Nanobody replacements against a HicA family toxin

The target is the toxin component, HicA family, of a toxin-antitoxin system.

Target sequence: MSNKDKLIKELKNNPKNIRFEILKKLLEDFGYECFNKGGSHYQFRKQGCDLITIPFKRPIKAIYVKMVLKAIEESKE

Starting nanobody, numbered sequentially along the chain: QVQLVESGGGLVQAGGSLRLSCAASGFISIILLSAWYRQAPGKEREWVAAIIYIFDSTKYADSVKGRFTISRDNAKNTVYLQMNSLKPEDTAVYYCYVFSSDYYWGQGTQVTVSA

Structure prediction before any mutation:
Amino acid sequence: MSNKDKLIKELKNNPKNIRFEILKKLLEDFGYECFNKGGSHYQFRKQGCDLITIPFKRPIKAIYVKMVLKAIEESKE
Amino acid sequence: QVQLVESGGGLVQAGGSLRLSCAASGFISIILLSAWYRQAPGKEREWVAAIIYIFDSTKYADSVKGRFTISRDNAKNTVYLQMNSLKPEDTAVYYCYVFSSDYYWGQGTQVTVSA
Repeated sequence: MSNKDKLIKELKNNPKNIRFEILKKLLEDFGYECFNKGGSHYQFRKQGCDLITIPFKRPIKAIYVKMVLKAIEESKE
Repeated sequence: QVQLVESGGGLVQAGGSLRLSCAASGFISIILLSAWYRQAPGKEREWVAAIIYIFDSTKYADSVKGRFTISRDNAKNTVYLQMNSLKPEDTAVYYCYVFSSDYYWGQGTQVTVSA
């Protein structure tokens, strides 16, 4: 296994340096609508899908990036 | 500056096949998701297919399921869309989408399917 292969595996498991704005755009590009009632958390809604709530923080923790990618995998398009 | 370059579009008769390619030029971080979108004249851009690298999974819009296949070549940082059994309603500009540490859109390639 090459050093590149090891790095790729680690980054896939721990996505880093993802800004909130980029994650928001990903969700919007997959049909989610972004909503915020003035708090520290943003809600993302899509018909037929569970509500996604993401804190507005910089940088976004990997767990939220993985959660979003999982939601996209499971969503109906 | 990263740029995505789509290729493989063109004119084809209904029932035919095309294979689209999308290659990244420049330096790009580890890709987490790639997708294809399309936009027909006078219509909104619509999602077609996605490949989610972290889960090794693929998804398709109902309108293309069973006819289109998204795939990748990690060594070339290239994503593909194999389009079989093409129909006139598949006529559109097809756009590559890549999500890594940022998101990127290609400039589009025209696919025209004649009756």

Every structure here, and every gain, loss or tie, is a computed estimate rather than a measurement.

1. Q: The binder's L32, in CDR1, rests against the target's P15 and L69. Is L32->D predicted to make this binder stickier? A: No, less sticky, so the starting design remains the parent sequence. The aspartate forms a salt bridge with target K16 and still meets L69, but the P15 contact goes, and binder I54 loses L69. The ion pair probably fails to repay the cost of putting a charge against a nonpolar surface.

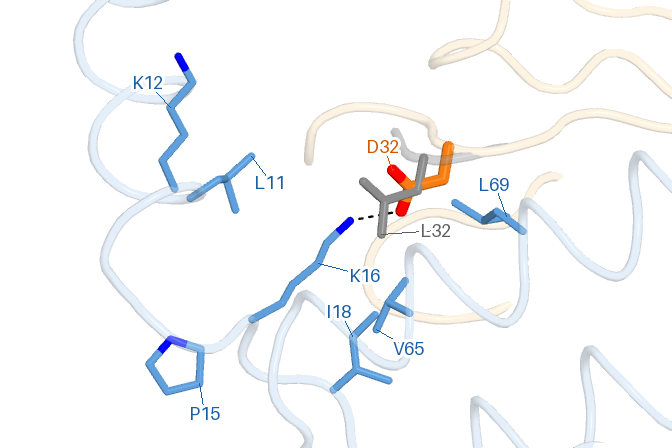
L32->D among target residues including P15, K16 and L69, with the old side chain gray, the new one orange and the target's residues blue. Here and below, any dashes link polar atoms that lie close in one sampled model; a bond that most other predictions lack is treated as absent in the text.

2. Q: The binder's D102, in CDR3, only grazes the target's I22. Is the D102->S mutant expected to bind worse than the parent sequence? A: No, they are comparable, and the replacement is not kept. Serine grazes I22 just as aspartate does. With so little contact, the negative charge seems to contribute little here.

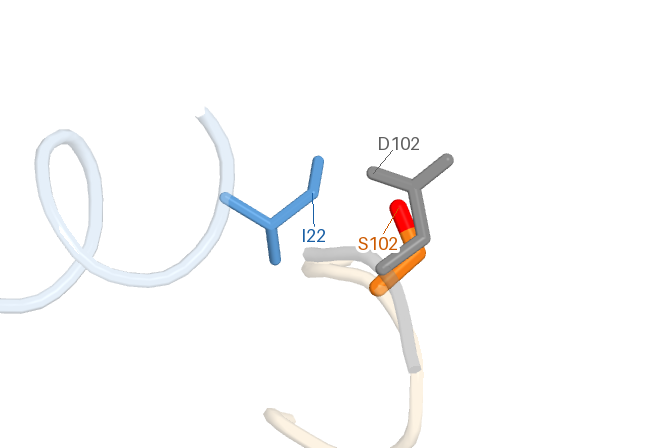
D102->S beside target I22.

3. Q: The binder's F99, in CDR3, lies against the target's I18, I22 and L26. How does the F99->Q mutant fare against the parent sequence in the prediction? A: It fares far worse, and F99 stays. The mutant cannot be placed on the target with confidence, so there are no new contacts to describe. A polar amide is presumably a poor substitute for an aromatic ring on this hydrophobic patch.

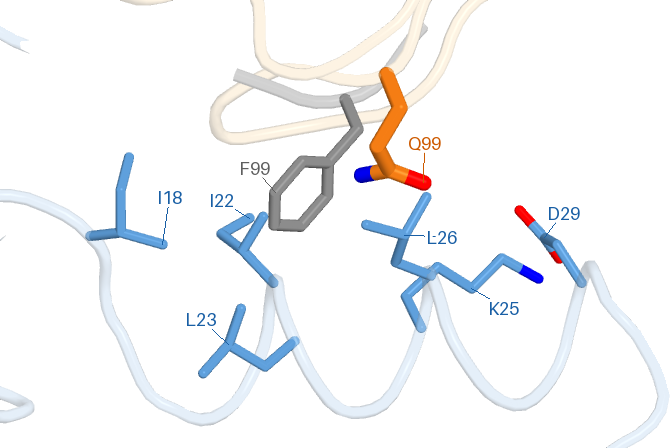
F99->Q with target residues including I18, I22 and L26.

4. Q: The binder's Y103, in CDR3, sits against I22 and K25 on a target helix. Is Y103->R positive, negative or null for predicted affinity? A: Positive, most likely, and this mutant becomes the parent sequence. Arginine gives up I22, lies along K25 and forms a salt bridge with target D29, while binder F99 gains a contact with target L69. The salt bridge and the extra packing may outweigh the drawback of a positive charge close to K25.

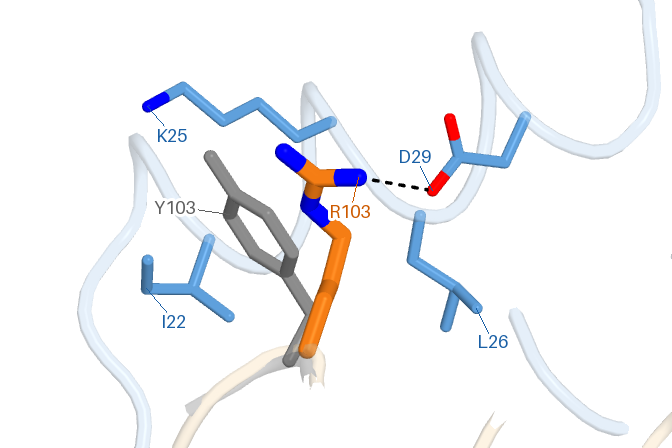
Y103->R near target I22, K25, L26 and D29.

5. Q: The binder's R103 now pairs with the target's D29 and lies against the like-charged K25. Is R103->I predicted to improve binding, or is it a liability? A: It improves predicted binding, and the I103 mutant takes over as the parent sequence. Isoleucine nestles against target I22, K25 and L26. Elsewhere, binder F99 gains target V65, I52 gains L69, L32 trades L69 for L11, and D102 eases away from I22. Nonpolar packing with no repulsion from K25 appears to be worth more than the lost salt bridge.

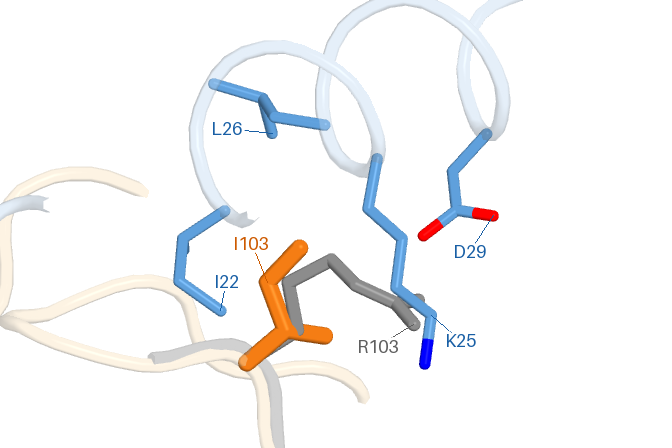
R103->I near target I22, K25, L26 and D29.

6. Q: With I103 in place, the binder's F99 reaches the target's I18, I22, L26, V65 and L69. Is F99->Q expected to make this version stickier? A: No, far less sticky, and the parent sequence stands. Glutamine holds on to I22 and L26 but loses I18, V65 and L69. Binder L32 regains target L69, while L33 loses I72. The large drop in both backgrounds suggests that this site needs a bulky hydrophobic group, here spanning the gap between target helices.

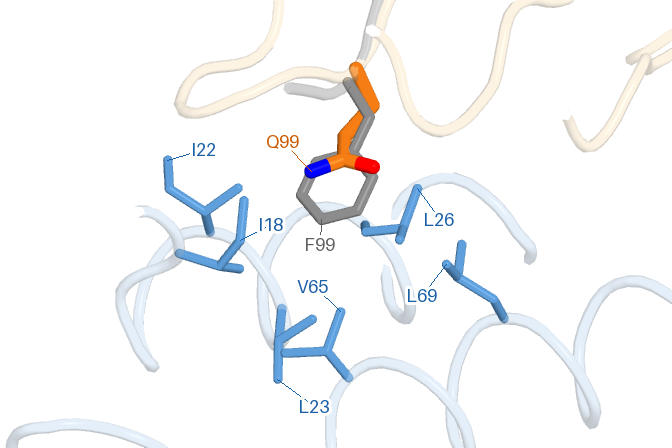
F99->Q amid target I18, I22, L26, V65 and L69.

7. Q: The binder's D102 has only a faint contact with the target's I22. Is the D102->E mutant predicted to bind worse than the parent sequence? A: No, they are comparable, so D102 stays. The longer glutamate leans on I22 and reaches target R19 to form a salt bridge. That brings no clear gain, perhaps because an ion pair at the edge of an interface must compete with water.

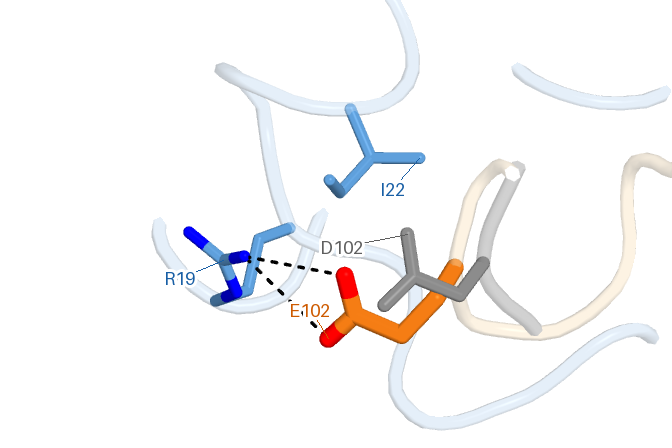
D102->E beside target R19 and I22.

8. Q: The binder's Y97, in CDR3, presses on the target's L26, D29 and F30 and forms a hydrogen bond with D29. Briefly, how is the Y97->M mutant expected to fare against the parent sequence? A: It fares worse and is set aside. Methionine only brushes those residues, the hydrogen bond is gone, and binder L32 loses target L11. A flexible chain probably cannot replace both the flat ring and the hydroxyl that tyrosine offers this helix.

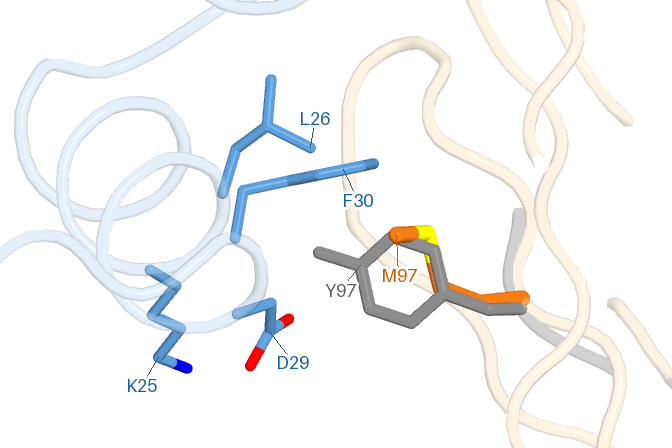
Y97->M facing target K25, L26, D29 and F30.

9. Q: The binder's F55, in CDR2, lies across the target's K66, L69, K70 and E73. How does F55->Y rate for predicted affinity: positive, negative or null? A: Null, most likely, and F55 stays. Tyrosine keeps L69, K70 and E73 and forms a hydrogen bond with the backbone of K66, while binder I52 loses target I72. The new bond may be worth little more than the bonds to water that it replaces.

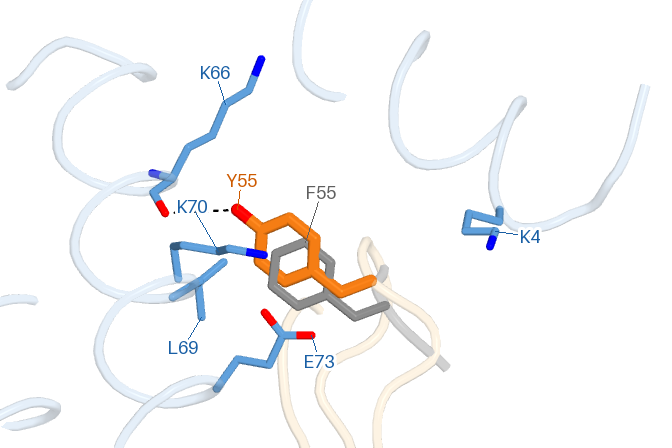
F55->Y alongside target K66, L69, K70 and E73.

10. Q: The binder's I31, in CDR1, makes only glancing contact with the target's L7. Does I31->T improve modelled binding, or is it a liability? A: Neither; it is neutral and is not carried forward. Threonine is just as marginal against L7. Nearby, binder L32 picks up target L69 and L33 lets go of I72. Position 31 seems too far from the target for its polarity to matter much.

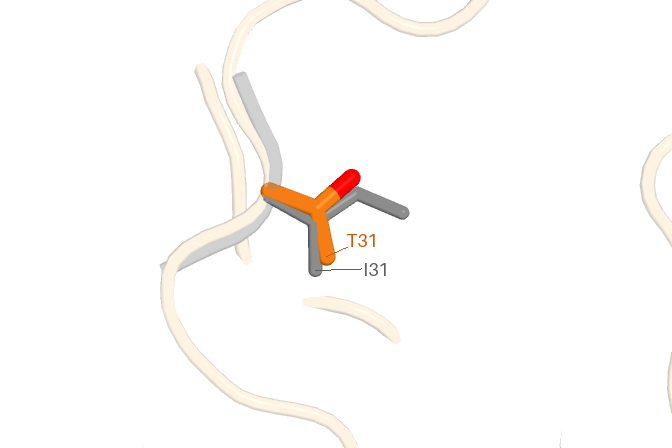
I31->T, with no target residue close enough to be drawn.

11. Q: The ring of the binder's F55 covers K66, L69, K70 and E73 on a target helix. Is F55->W predicted to make the binder stickier? A: No, about equally sticky, and the parent sequence is unchanged. Tryptophan rests on L69, K70 and E73 but not K66, and binder I52 loses target L69. The larger ring finds no new partner, which may be why it adds nothing.

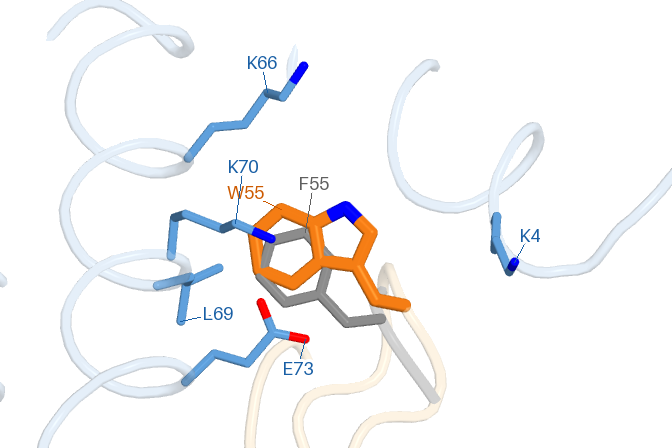
F55->W alongside target K66, L69, K70 and E73.

12. Q: The binder's D56, in CDR2, just brushes the target's K4. Is the D56->S mutant worse at binding than the parent sequence in the prediction? A: No, they are comparable, and D56 is retained. Serine makes no lasting contact with the target. Although aspartate and lysine carry opposite charges, their encounter is apparently too loose to be missed.

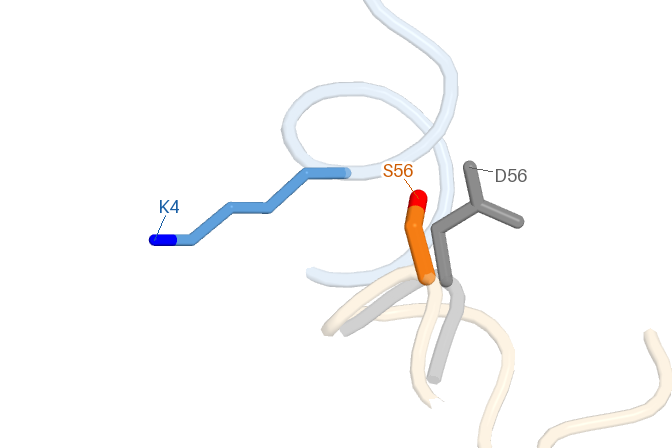
D56->S near target K4.

13. Q: The binder's S101, in CDR3, sits against N17 in a target loop. In short, how is the S101->V mutant predicted to fare against the parent sequence? A: It fares about equally and is not adopted. Valine only skims target N17, I18 and I22, while binder L32 shifts from target L11 to L69. The added nonpolar surface probably stays too far from the isoleucines to be usefully buried.

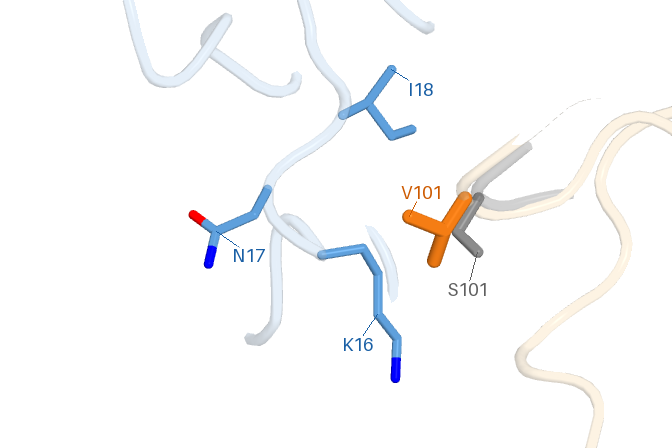
S101->V near target K16, N17 and I18.

14. Q: The binder's S101 again starts out against the target's N17. Is S101->T positive, negative or null for computed affinity? A: Null, most likely, so serine stays. Threonine loses N17 and lightly touches target I18 and I22, and binder L32 adds target L69. Keeping a hydroxyl does no better than valine, which suggests that neither the hydroxyl nor the branching matters much here.

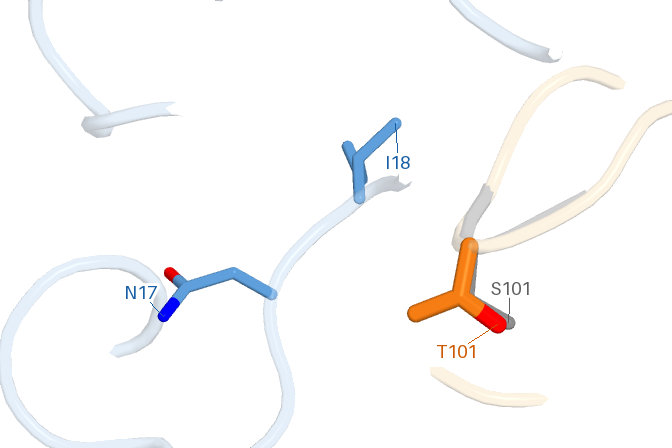
S101->T near target N17 and I18.

15. Q: The binder's S29, in CDR1, has no persistent contact with the target. Is S29->D expected to improve binding, or is it a liability? A: Neither; it is neutral, and the parent sequence keeps S29. The new aspartate forms a hydrogen bond with target N14, and binder D102 settles against target I22. Such a peripheral bond likely gains little, since both partners could bond with water instead.

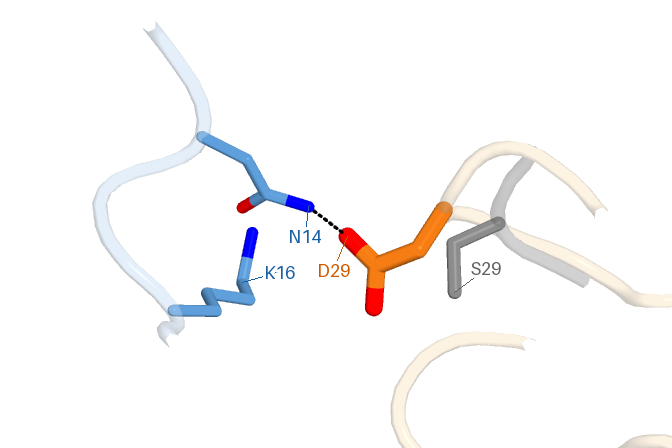
The binder's S29->D near target N14 and K16.

16. Q: The binder's F55 spreads over the target's K66, L69, K70 and E73. Does F55->A make the binder stickier in the prediction? A: No, about equally sticky, and F55 remains. Alanine keeps only a trace of contact with E73. Binder I52 also loses target L69 and I72, while D102 gains I22. The contacts do not explain why so much lost packing costs so little, but with tyrosine and tryptophan also neutral, the ring looks dispensable.

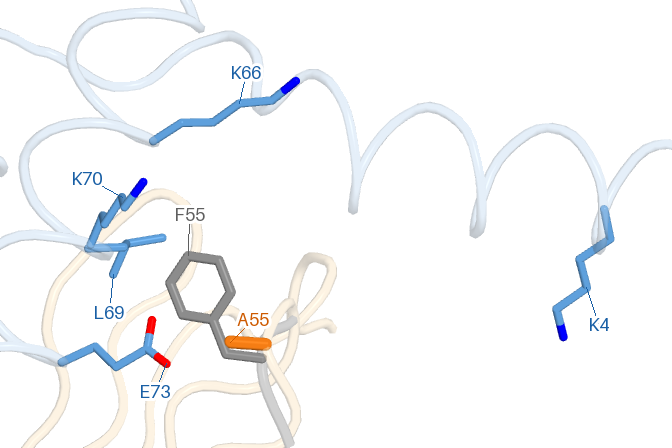
F55->A alongside target K66, L69, K70 and E73.

17. Q: The binder's Y97 lies on the target's L26, D29 and F30, with a hydrogen bond to D29. Is the Y97->L mutant expected to bind worse than the parent sequence? A: Yes, worse, so tyrosine stays. Leucine rests only on D29, with no hydrogen bond, and binder L32 again loses target L11. As with methionine, hydrophobicity alone seems insufficient. Both replacements remove the ring and the hydroxyl together, so neither shows which matters more.

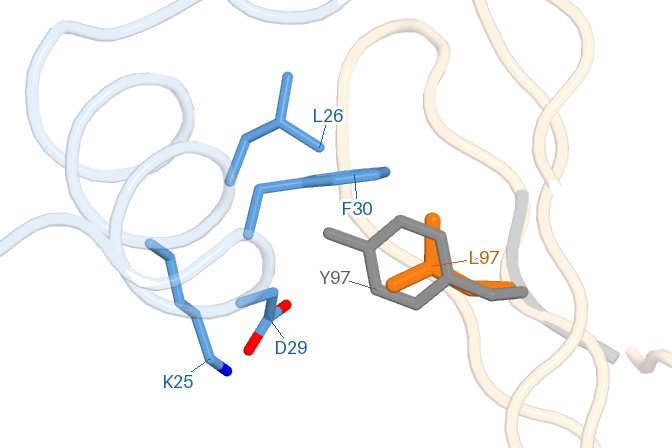
Y97->L facing target K25, L26, D29 and F30.

18. Q: The binder's small S101 side chain meets the target's N17. How does the S101->R mutant fare against the parent sequence in modelled binding? A: It fares about equally and is not taken forward. Arginine makes only fleeting contact with target K16, I18 and I22. The position tolerates small, branched and long charged side chains alike, probably because it opens toward solvent.

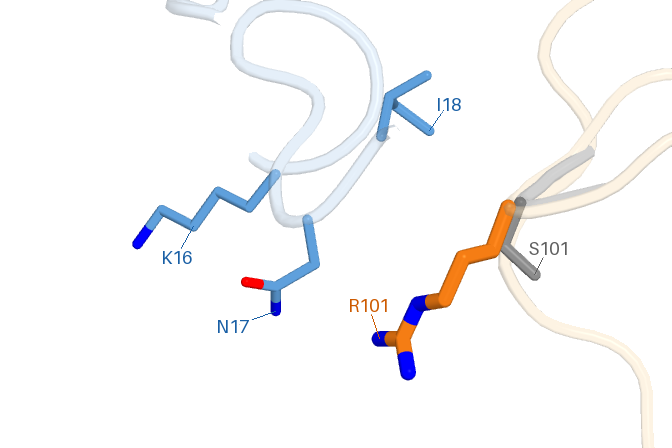
S101->R near target K16, N17 and I18.

19. Q: The binder's I52, in CDR2, fits against the target's L69, I72 and E73. Is I52->A positive, negative or null for predicted affinity? A: Negative, most likely, and I52 is kept. Alanine has no stable contact with the target. Binder L33 and K59 both lose target I72, although K59 gains packing against S75. Shortening the side chain probably leaves a gap over this helix and loosens the neighboring contacts.

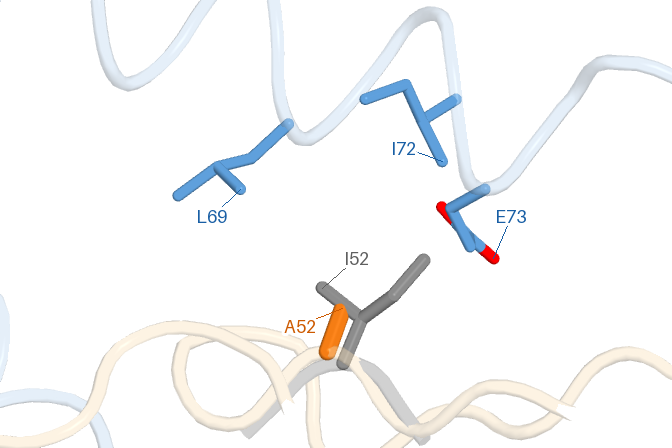
I52->A facing target L69, I72 and E73.

The best design overall is mutant 5, which differs from the start only by Y103->I, reached by way of arginine. It is predicted to bind better than the starting nanobody, and its interface is modelled with confidence.

Final sequence: QVQLVESGGGLVQAGGSLRLSCAASGFISIILLSAWYRQAPGKEREWVAAIIYIFDSTKYADSVKGRFTISRDNAKNTVYLQMNSLKPEDTAVYYCYVFSSDIYWGQGTQVTVSA

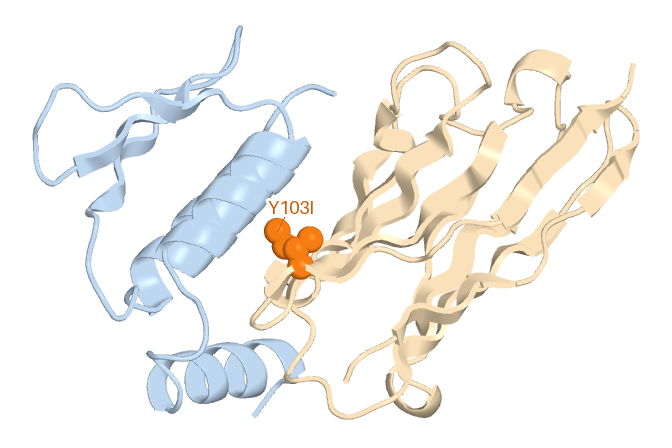
The whole final complex, with the target pale blue, the binder pale orange and the side chain that differs from the start shown as orange spheres.

For this target, the predictions favor a binder that covers the hydrophobic surface formed by I18, I22, L26, F30, V65, L69 and I72. On the binder, they favor a bulky nonpolar ring at 99, tyrosine at 97 for both packing and a hydrogen bond to target D29, and enough hydrophobic bulk at 52 to reach target L69 and I72. Isoleucine is the best residue tried at binder position 103, ahead of arginine and then tyrosine, and leucine is preferred to aspartate at 32. Binder I30, L33, Y37, W47, A50, S57, K59 and D62 also meet the target in the final model, but their importance is untested.

The replacements to avoid, by these predictions, are a polar amide at binder position 99, a negative charge at 32, an aliphatic or methionine side chain at 97, and truncation at 52. Binder positions 29, 31, 55, 56, 101 and 102 tolerate the replacements tried, and new hydrogen bonds or salt bridges from them bring no clear predicted gain.